Minibinder variants against a Paramecium phosphoinositide phosphatase

The target is phosphatidylinositol-3,4,5-trisphosphate 3-phosphatase from Paramecium, or possibly one domain of it. The site combines hydrophobic helical surfaces with loops and strands that carry several lysines and arginines.

Target sequence: MDYIRTIVSGKKKRFISEGYNLDLTYVCDRIIAMAFPADGFESCYRNPIDKVVQFLENRHGNNYLIMNLSSRTYDYSKFKNQVKNYQWNNHHAPQLHLLFNMCKSMQEFFNQKQENVVVVHCLAGKGRTGTLICCYLLYCGMFNTVNDVLQYYEKSRFNDEGLGVNQPCQIRYIEYFNQLLQGEAIYPSLKYLSSIIIEGVPKLNIDDGSKISAKIYQNQQLIKDTQILKIIQENQTNCIIMTPNPIVIHGDILIEFYNSNLVKTKLIMRISFNTSFNTITFTKDQIDPFKIKNDTRIPDNFKLHVCQSEYCNNCDQTTSFHDKCPDCKQTLNQERQNWHQIKEALKLKGVNVIRHFPQNF

Starting binder, 75 residues: GIETEIKGEFITVILNTDIEPDSEDLKHYAIHEVFNYIEENRYFVQALILKEKPVEKDGIIYQHVHVEVLAKKIN

Predicted starting complex, target first:
């Protein structure tokens, strides 16, 4: 069975020593990356859960915490319930405050005992696992640049190059995480979304009843479902303009773009960003999923603009992000709670949140 | 779809599918489908062949995944 598991793990480095053969890597002395631990027939091609239990107990005793980043569970009692589950969609960006909460929890666990180790896994033990580990290695100060930590994780976990954290949204959120750690100023979170502009229209079957639409999610909740409004030509470049009847957005935003015809709807591409970082323009290599950079339907000169403006205090108008307005404070209460969590994690590192405007979060 | 060939007590189960490139979860789901078929039909896995290569369909690049499992009947 080990050769089957080795075929399935592919280019990930396995732990092969002391009678173990697991899809598992020590990224550093106290941080382990692994693939999903499974029982039953899945153990034929995944990490056998009982071997993972034996491994952790023999090498670390009770001095471990498992962080499960997948949507799947297993019998946590096999690990004496030393498992924390965090739901995180594969290939998607995490919520920004979640990254800080997880890193703070890792640091607190490490501070309890010198012997403590953290085990991070998702399904494959690659992208989501790597995103959290890279954030923690920045948080603890082992690295201070995103590029260096991404390269370190890749070399630690994989036998080949180019296989580490590669989803643009995951890399962007590691960058946001590090910008806050470096004390870089952020913008007010509340934005007025006026339009979405696609330069370099994808080669889609628009003329045969096909339509491009967008679903806009805010903090993992669908807030808008809209369709293409115009196709215009500007300087020999076709553009799509979507005007989602001006809406207010804040926090972690996901926009999914779909192509629909009479038979079916297919996801074309997606973007994820946090409104406090003024990420407005996306090139082809910055669009999810990672395969988009190789999609010939999308022109090389492709650009996506998410046109956002700072919203002024008015309450129809309830979408103001001035912290001195009582109604705006009430409306943004969840956003304040999320930023409180980020501030608490940064405070442990001696870092304050700095803003471009005289606003208090 | 899943294709099968039975020779005596042995079965060969083959799945060919095109998935999003660099998607470990979708690759693992394809593998799971084959192993689940084998488990449901009361065979025991003997060998796995896993092949991957890029393919282009209508200007879109996919990863072609070939999952082939040899299994023996459980009595």
């Amino acid at each position: 069975m080990d050769y089957i598991r080795t075929i399935v793990s592919g280019k990930k480095k396995r732990f092969i020593s002391e009678g173990y053969n697991l899809d598992l890597t020590y990224v550093c002395d106290r941080i382990i990356a692994m693939a999903f631990p499974a029982d039953g027939f899945e153990s034929c091609y995944r990490n056998p859960i009982d071997k993972v239990v034996q491994f952790l107990e023999n090498r670390h005793g009770n001095n471990y915490l498992i962080m499960n980043l997948s949507s799947r569970t297993y019998d946590y009692s096999k690990f004496k319930n030393q498992v924390k589950n965090y739901q995180w969609n594969n290939h998607h960006a995490p919520q920004l405050h979640l990254l800080f909460n997880m890193c703070k929890s890792m640091q607190e666990f490490f501070n309890q005992k010198q012997e403590n180790v953290v085990v991070v896994h998702c399904l494959a033990g690659k992208g989501r696992t790597g995103t959290l580990i890279c954030c923690y290695l920045l948080y603890c100060g082992m690295f201070n640049t995103v590029n260096d930590v991404l390269q370190y994780y890749e070399k630690s976990r994989f036998n080949d190059e180019g296989l580490g954290v590669n989803q643009p949204c995951q890399i962007r959120y590691i960058e946001y995480f590090n910008q806050l750690l470096q004390g870089e100023a952020i913008y007010p979170s509340l934005k007025y979304l006026s339009s979405i502009i696609i330069e370099g229209v994808p080669k889609l079957n628009i003329d045969d009843g096909s339509k491009i639409s967008a679903k806009i999610y805010q903090n993992q909740q669908l807030i808008k479902d809209t369709q293409i409004l115009k196709i215009i030509q500007e300087n020999q470049t076709n553009c799509i303009i979507m005007t989602p009847n001006p809406i207010v957005i804040h926090g972690d935003i996901l926009i999914e773009f779909y192509n629909s015809n009479l038979v079916k709807t297919k996801l074309i591409m997606r973007i994820s960003f946090n409104t406090s970082f003024n990420t407005i323009t996306f090139t082809k290599d910055q669009i999810d999923p990672f395969k988009i950079k190789n999609d010939t339907r999308i022109p090389d000169n492709f650009k996506l603009h998410v046109c956002q403006s700072e919203y002024c205090n008015n309450c129809d108008q309830t979408t103001s992000f001035h912290d001195k307005c009582p109604d705006c404070k009430q409306t943004l209460n969840q956003e304040r709670q999320n930023w409180h969590q980020i501030k608490e994690a940064l405070k442990l590192k001696g870092v304050n949140v700095i803003r471009h405007f005289p606003q208090n979060f | 779809g899943i294709e099968t060939e039975i020779k005596g007590e042995f079965i060969t189960v083959i799945l060919n599918t095109d998935i999003e490139p660099d998607s470990e979860d979708l690759k693992h789901y394809a593998i799971h489908e084959v192993f689940n078929y084998i488990e449901e039909n009361r065979y025991f896995v003997q060998a796995l062949i896993l092949k991957e290569k890029p393919v282009e369909k209508d200007g879109i690049i996919y990863q072609h995944v070939h999952v082939e499992v040899l299994a023996k009947k459980i009595n």

At the start, the binder's first helix and third strand cover target Ile4, Ile7, Val8, Phe41 and Tyr45, while the loop before that helix meets target Pro289 and Lys291. All structures and binding effects described here come from calculation, and none has been measured in an experiment.

1. The first variant has methionine in place of binder Leu48, a third-strand residue resting against target Ile4 and Ile7. The mutation is predicted to be harmless but brings no gain, so the start remains the running best. Met48 keeps both contacts, reaches target Val8 and forms a backbone hydrogen bond to target Tyr3. Either hydrophobic side chain appears to cover this patch adequately.

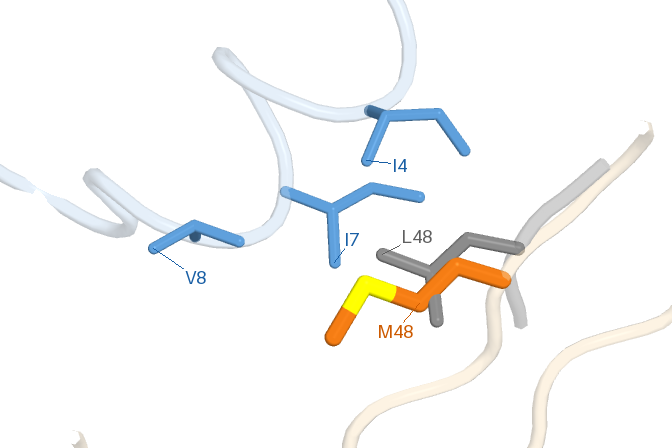
Methionine (orange) in place of binder Leu48 (gray), with target Ile4, Ile7 and Val8 (blue). Throughout, dashed lines are the polar contacts of just the one model drawn; the description keeps to bonds found in a majority of the models.

2. Lysine in place of binder Leu48 comes with valine in place of Leu50, which also touches target Ile7. The variant ranks far worse, and the calculation cannot place it reliably on the target. A charge against hydrophobic residues and a shorter neighbor could both weaken the packing, but their effects cannot be separated.

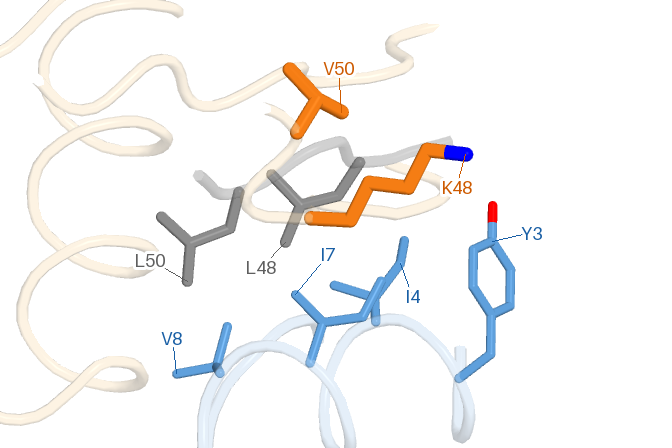
Lysine and valine in place of binder Leu48 and Leu50, overlaid on the earlier pose with target Tyr3, Ile4, Ile7 and Val8.

3. Proline goes in place of binder Val45, a third-strand residue touching target Ile4. The predicted effect is strongly positive, and this becomes the running best. Pro45 contacts target Met1, Ile4, Phe41 and Cys44, suggesting that its compact ring fits where these nonpolar residues meet. Elsewhere, binder Asp22 gains hydrogen bonds to the backbone of target Phe290 and Lys291, and binder His28 reaches target Leu123. Binder His32 and Phe35 lose some packing, so the adjustment extends well beyond the mutation.

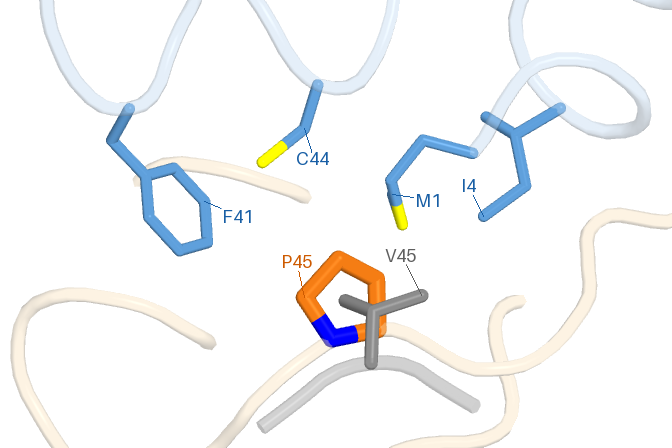
Proline in place of binder Val45, with target Met1, Ile4, Phe41 and Cys44.

4. Next is glutamine in place of binder Asp22, the loop residue that makes those hydrogen bonds and lies against target Pro289, Phe290 and Lys291. The calculation strongly disfavors it. Gln22 still touches target Pro289 and Phe290 but loses both bonds, and the binder's salt bridges to target Arg270 and Lys266 also disappear. The short carboxylate probably anchors the loop in a way that a longer, neutral amide cannot.

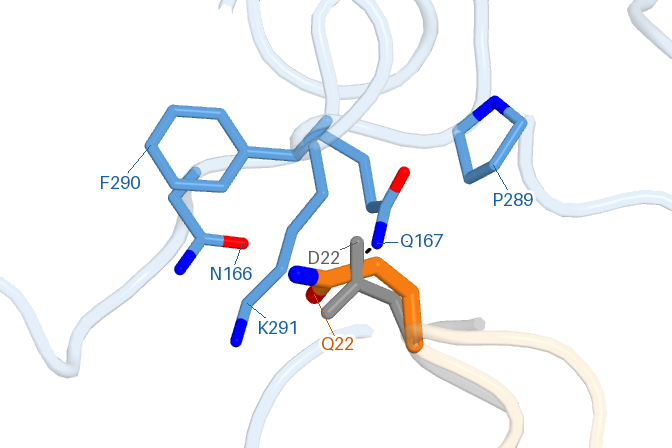
Glutamine in place of binder Asp22, with target Asn166, Gln167, Pro289, Phe290 and Lys291.

5. This variant has valine in place of Tyr43 and aspartate in place of Lys57, both in the binder's third strand. The original residues only graze target Phe41 and Lys266, respectively. The predicted effect is strongly negative, with no dependable model of the complex. Such slight contacts do not explain the loss.

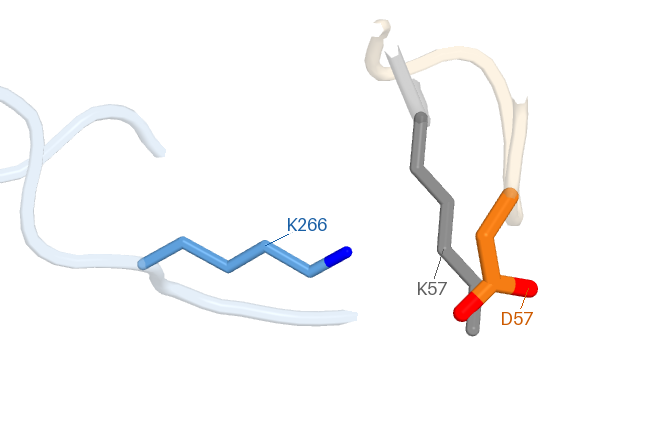
Aspartate in place of binder Lys57, overlaid on the earlier pose with target Lys266.

6. Aspartate in place of binder His32, a helix residue hydrogen bonded to target Tyr45, is paired with methionine in place of Leu48, which touches target Ile4 and Ile7. The pair ranks better and joins Pro45 in the running best. Asp32 keeps the hydrogen bond and adds a salt bridge to target Arg46, despite the like charge of target Glu42 nearby. Met48 again reaches target Val8. Since methionine alone makes little difference in the starting design, the salt bridge is the likelier cause, although Asp32 is not tested alone.

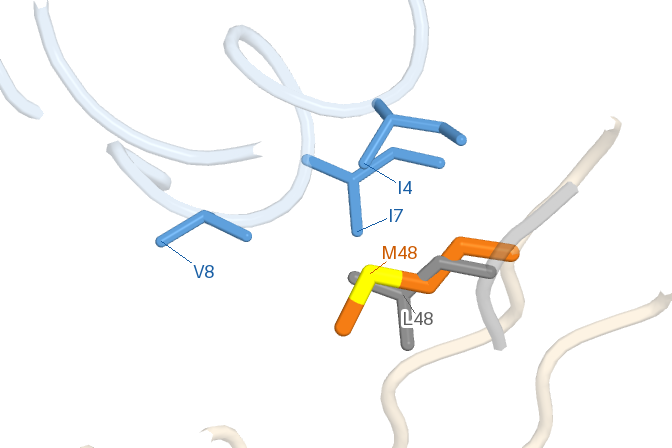
Methionine in place of binder Leu48, with target Ile4, Ile7 and Val8.

7. Tryptophan goes in place of both Phe35 and Asp58 of the binder. From the helix, Phe35 meets target Ile4, Phe41 and Tyr45, while loop residue Asp58 forms a salt bridge with target Lys266. The combination is predicted to be very harmful. Trp35 keeps its partners and adds target Cys44, whereas Trp58 loses the bridge and only skims the surface. Binder Phe44 and Pro45 lose contact with target Cys44 and Met1, respectively. The larger ring at position 35 may displace its neighbors, but either mutation could be responsible.

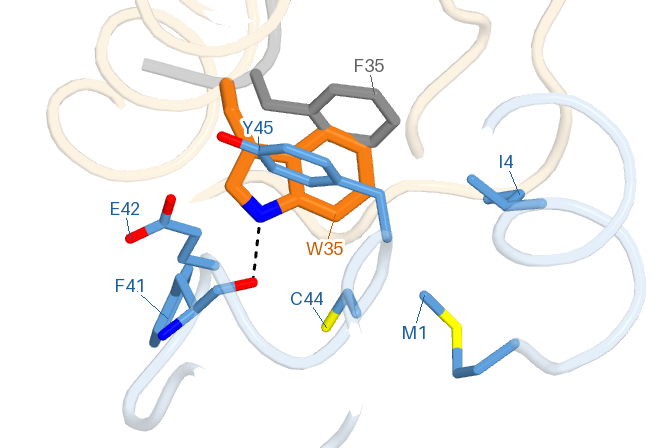
Tryptophan in place of binder Phe35, with target Met1, Ile4, Phe41, Glu42, Cys44 and Tyr45.

8. Asparagine in place of binder Asp58 removes the charge paired with target Lys266. The variant ranks about the same and is not carried forward. Asn58 only brushes target Arg297, against which binder Ile60 now rests. The salt bridge seems dispensable, or the new contact offsets its loss.

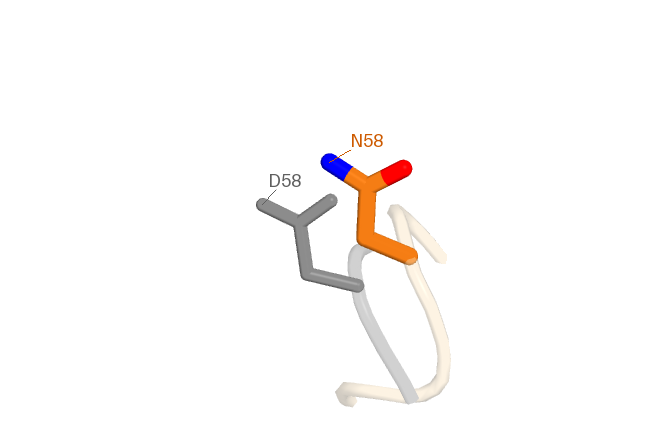
Asparagine in place of binder Asp58, with the earlier binder overlaid on the new pose.

9. Glutamine stands in place of binder Phe35, the ring among target Ile4, Phe41 and Tyr45. This is strongly disfavored by the calculation, which finds no convincing bound arrangement. A polar amide is probably a poor substitute for a broad nonpolar face in this aromatic cluster.

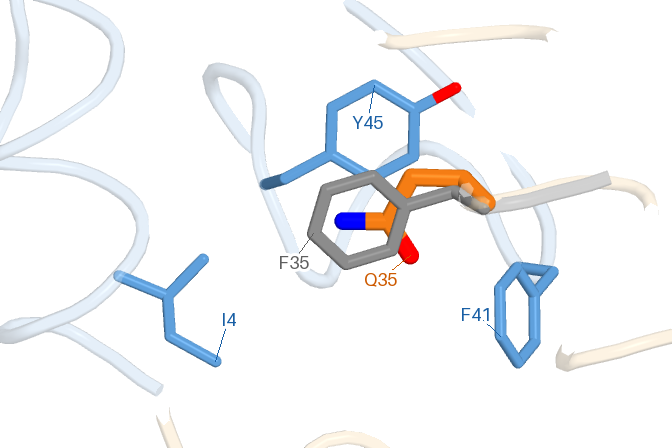
Glutamine in place of binder Phe35, overlaid on the earlier pose with target Ile4, Phe41 and Tyr45.

10. Glutamate in place of binder Gln46 adds a charge to a third-strand position in faint contact with target Ile4. The predicted effect is neutral, leaving the running best unchanged. Glu46 makes the same marginal contact, so this side chain likely contributes little to the interface.

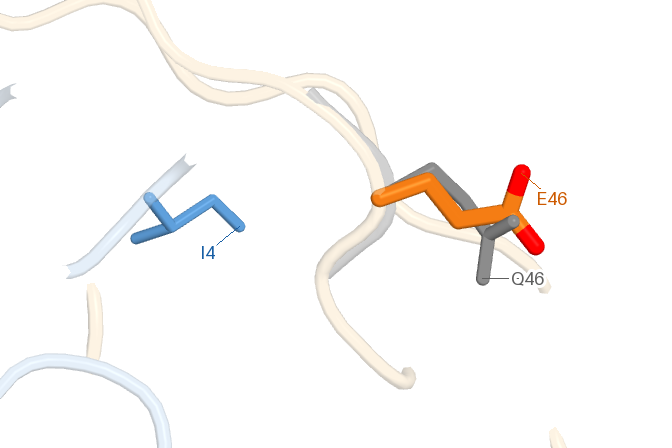
Glutamate in place of binder Gln46, with target Ile4.

11. Histidine goes in place of binder Glu24, at the start of the helix. The glutamate touches target Ala124, forms a salt bridge with target Lys126 and hydrogen bonds through its backbone to target His91. The variant ranks far worse, and its position on the target is uncertain. Losing the negative charge beside the lysine is a plausible cause, as is a poor fit for the ring.

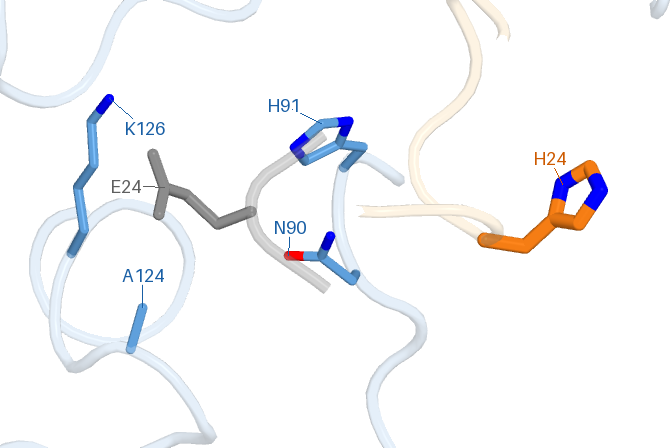
Histidine in place of binder Glu24, overlaid on the earlier pose with target Asn90, His91, Ala124 and Lys126.

12. Methionine in place of binder Asp32, the partner of target Tyr45 and Arg46, accompanies aspartate in place of Glu56, a third-strand residue paired with target Arg297. The predicted effect is negative. Asp56 keeps its salt bridge, while Met32 lies against Tyr45 and Arg46 without the former hydrogen bond or charge pairing. This points toward position 32, though neither mutation is isolated.

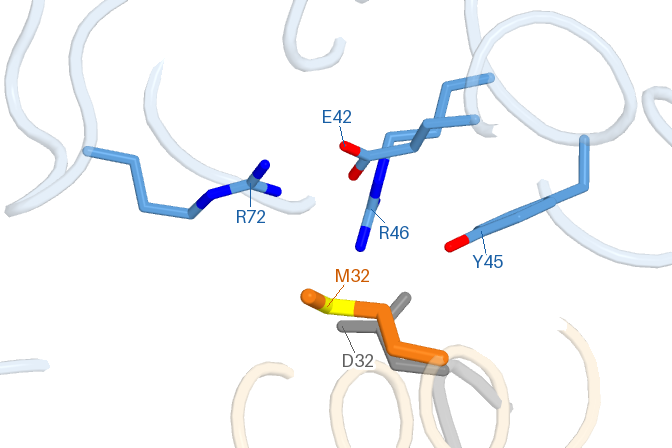
Methionine in place of binder Asp32, with target Glu42, Tyr45, Arg46 and Arg72.

13. Threonine in place of binder Asp22 comes with phenylalanine in place of Gln46, which scarcely reaches target Ile4. In the running best, Asp22 contacts target His91 and Phe290 and holds target Lys291 by a hydrogen bond and a salt bridge. The pair is predicted to be very harmful, and no reliable complex emerges. Loss of the aspartate would fit the result of variant 4, but the phenylalanine may also contribute.

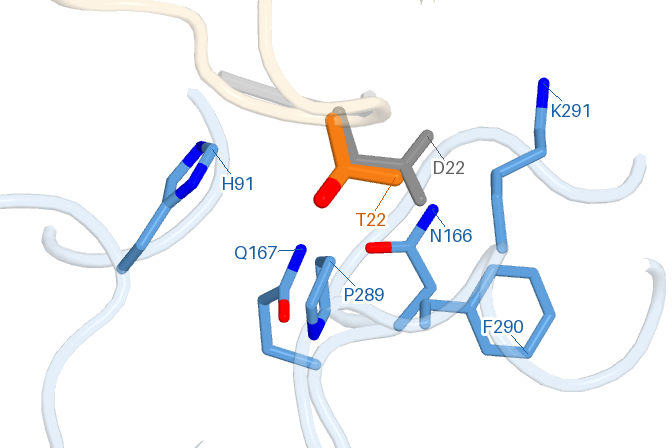
Threonine in place of binder Asp22, overlaid on the earlier pose with target His91, Asn166, Gln167, Pro289, Phe290 and Lys291.

14. Alanine goes in place of binder Glu20, a loop residue that forms a salt bridge with target Arg270. The variant ranks far worse and cannot be positioned with confidence. Alanine has neither the reach nor the charge for this pairing, which probably helps secure the loop.

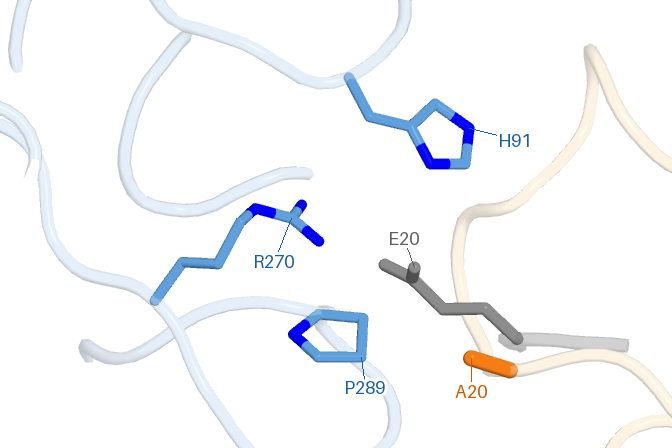
Alanine in place of binder Glu20, overlaid on the earlier pose with target His91, Arg270 and Pro289.

The best design overall is variant 6, carrying Asp32, Pro45 and Met48. It ranks far better than the start, and its interface is predicted with confidence.

Final sequence: GIETEIKGEFITVILNTDIEPDSEDLKHYAIDEVFNYIEENRYFPQAMILKEKPVEKDGIIYQHVHVEVLAKKIN

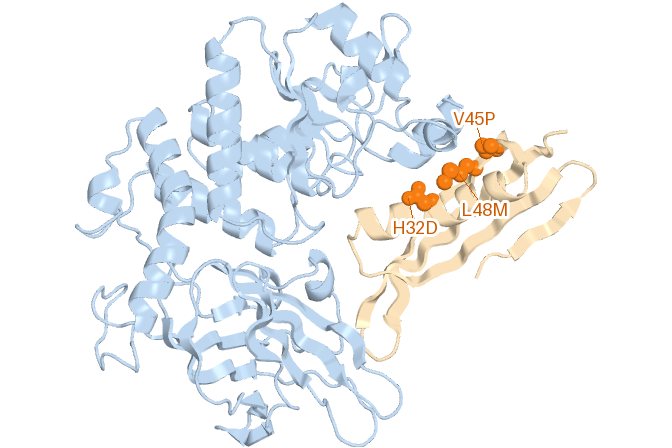
The whole final complex, with the target pale blue, the binder pale orange and the side chains that differ from the start as orange spheres.

The predictions favor a binder that meets the target's basic residues with well-placed acids: Glu20 for target Arg270, Asp22 for Lys291, Glu24 for Lys126 and, less certainly, Asp32 for Arg46. Binder Asp25 also pairs with target Arg128, though it is untested. Not every charge matters equally, since binder position 58 tolerates asparagine and position 46 tolerates glutamate.

Against the target's hydrophobic helices, the predictions favor phenylalanine at binder position 35, proline at 45 and either leucine or methionine at 48. They argue against removing the acids at 20, 22 and 24 or making 35 polar. On the weaker evidence of paired mutations, they also discourage lysine at 48 with valine at 50, tryptophans at 35 and 58, and valine at 43 with aspartate at 57.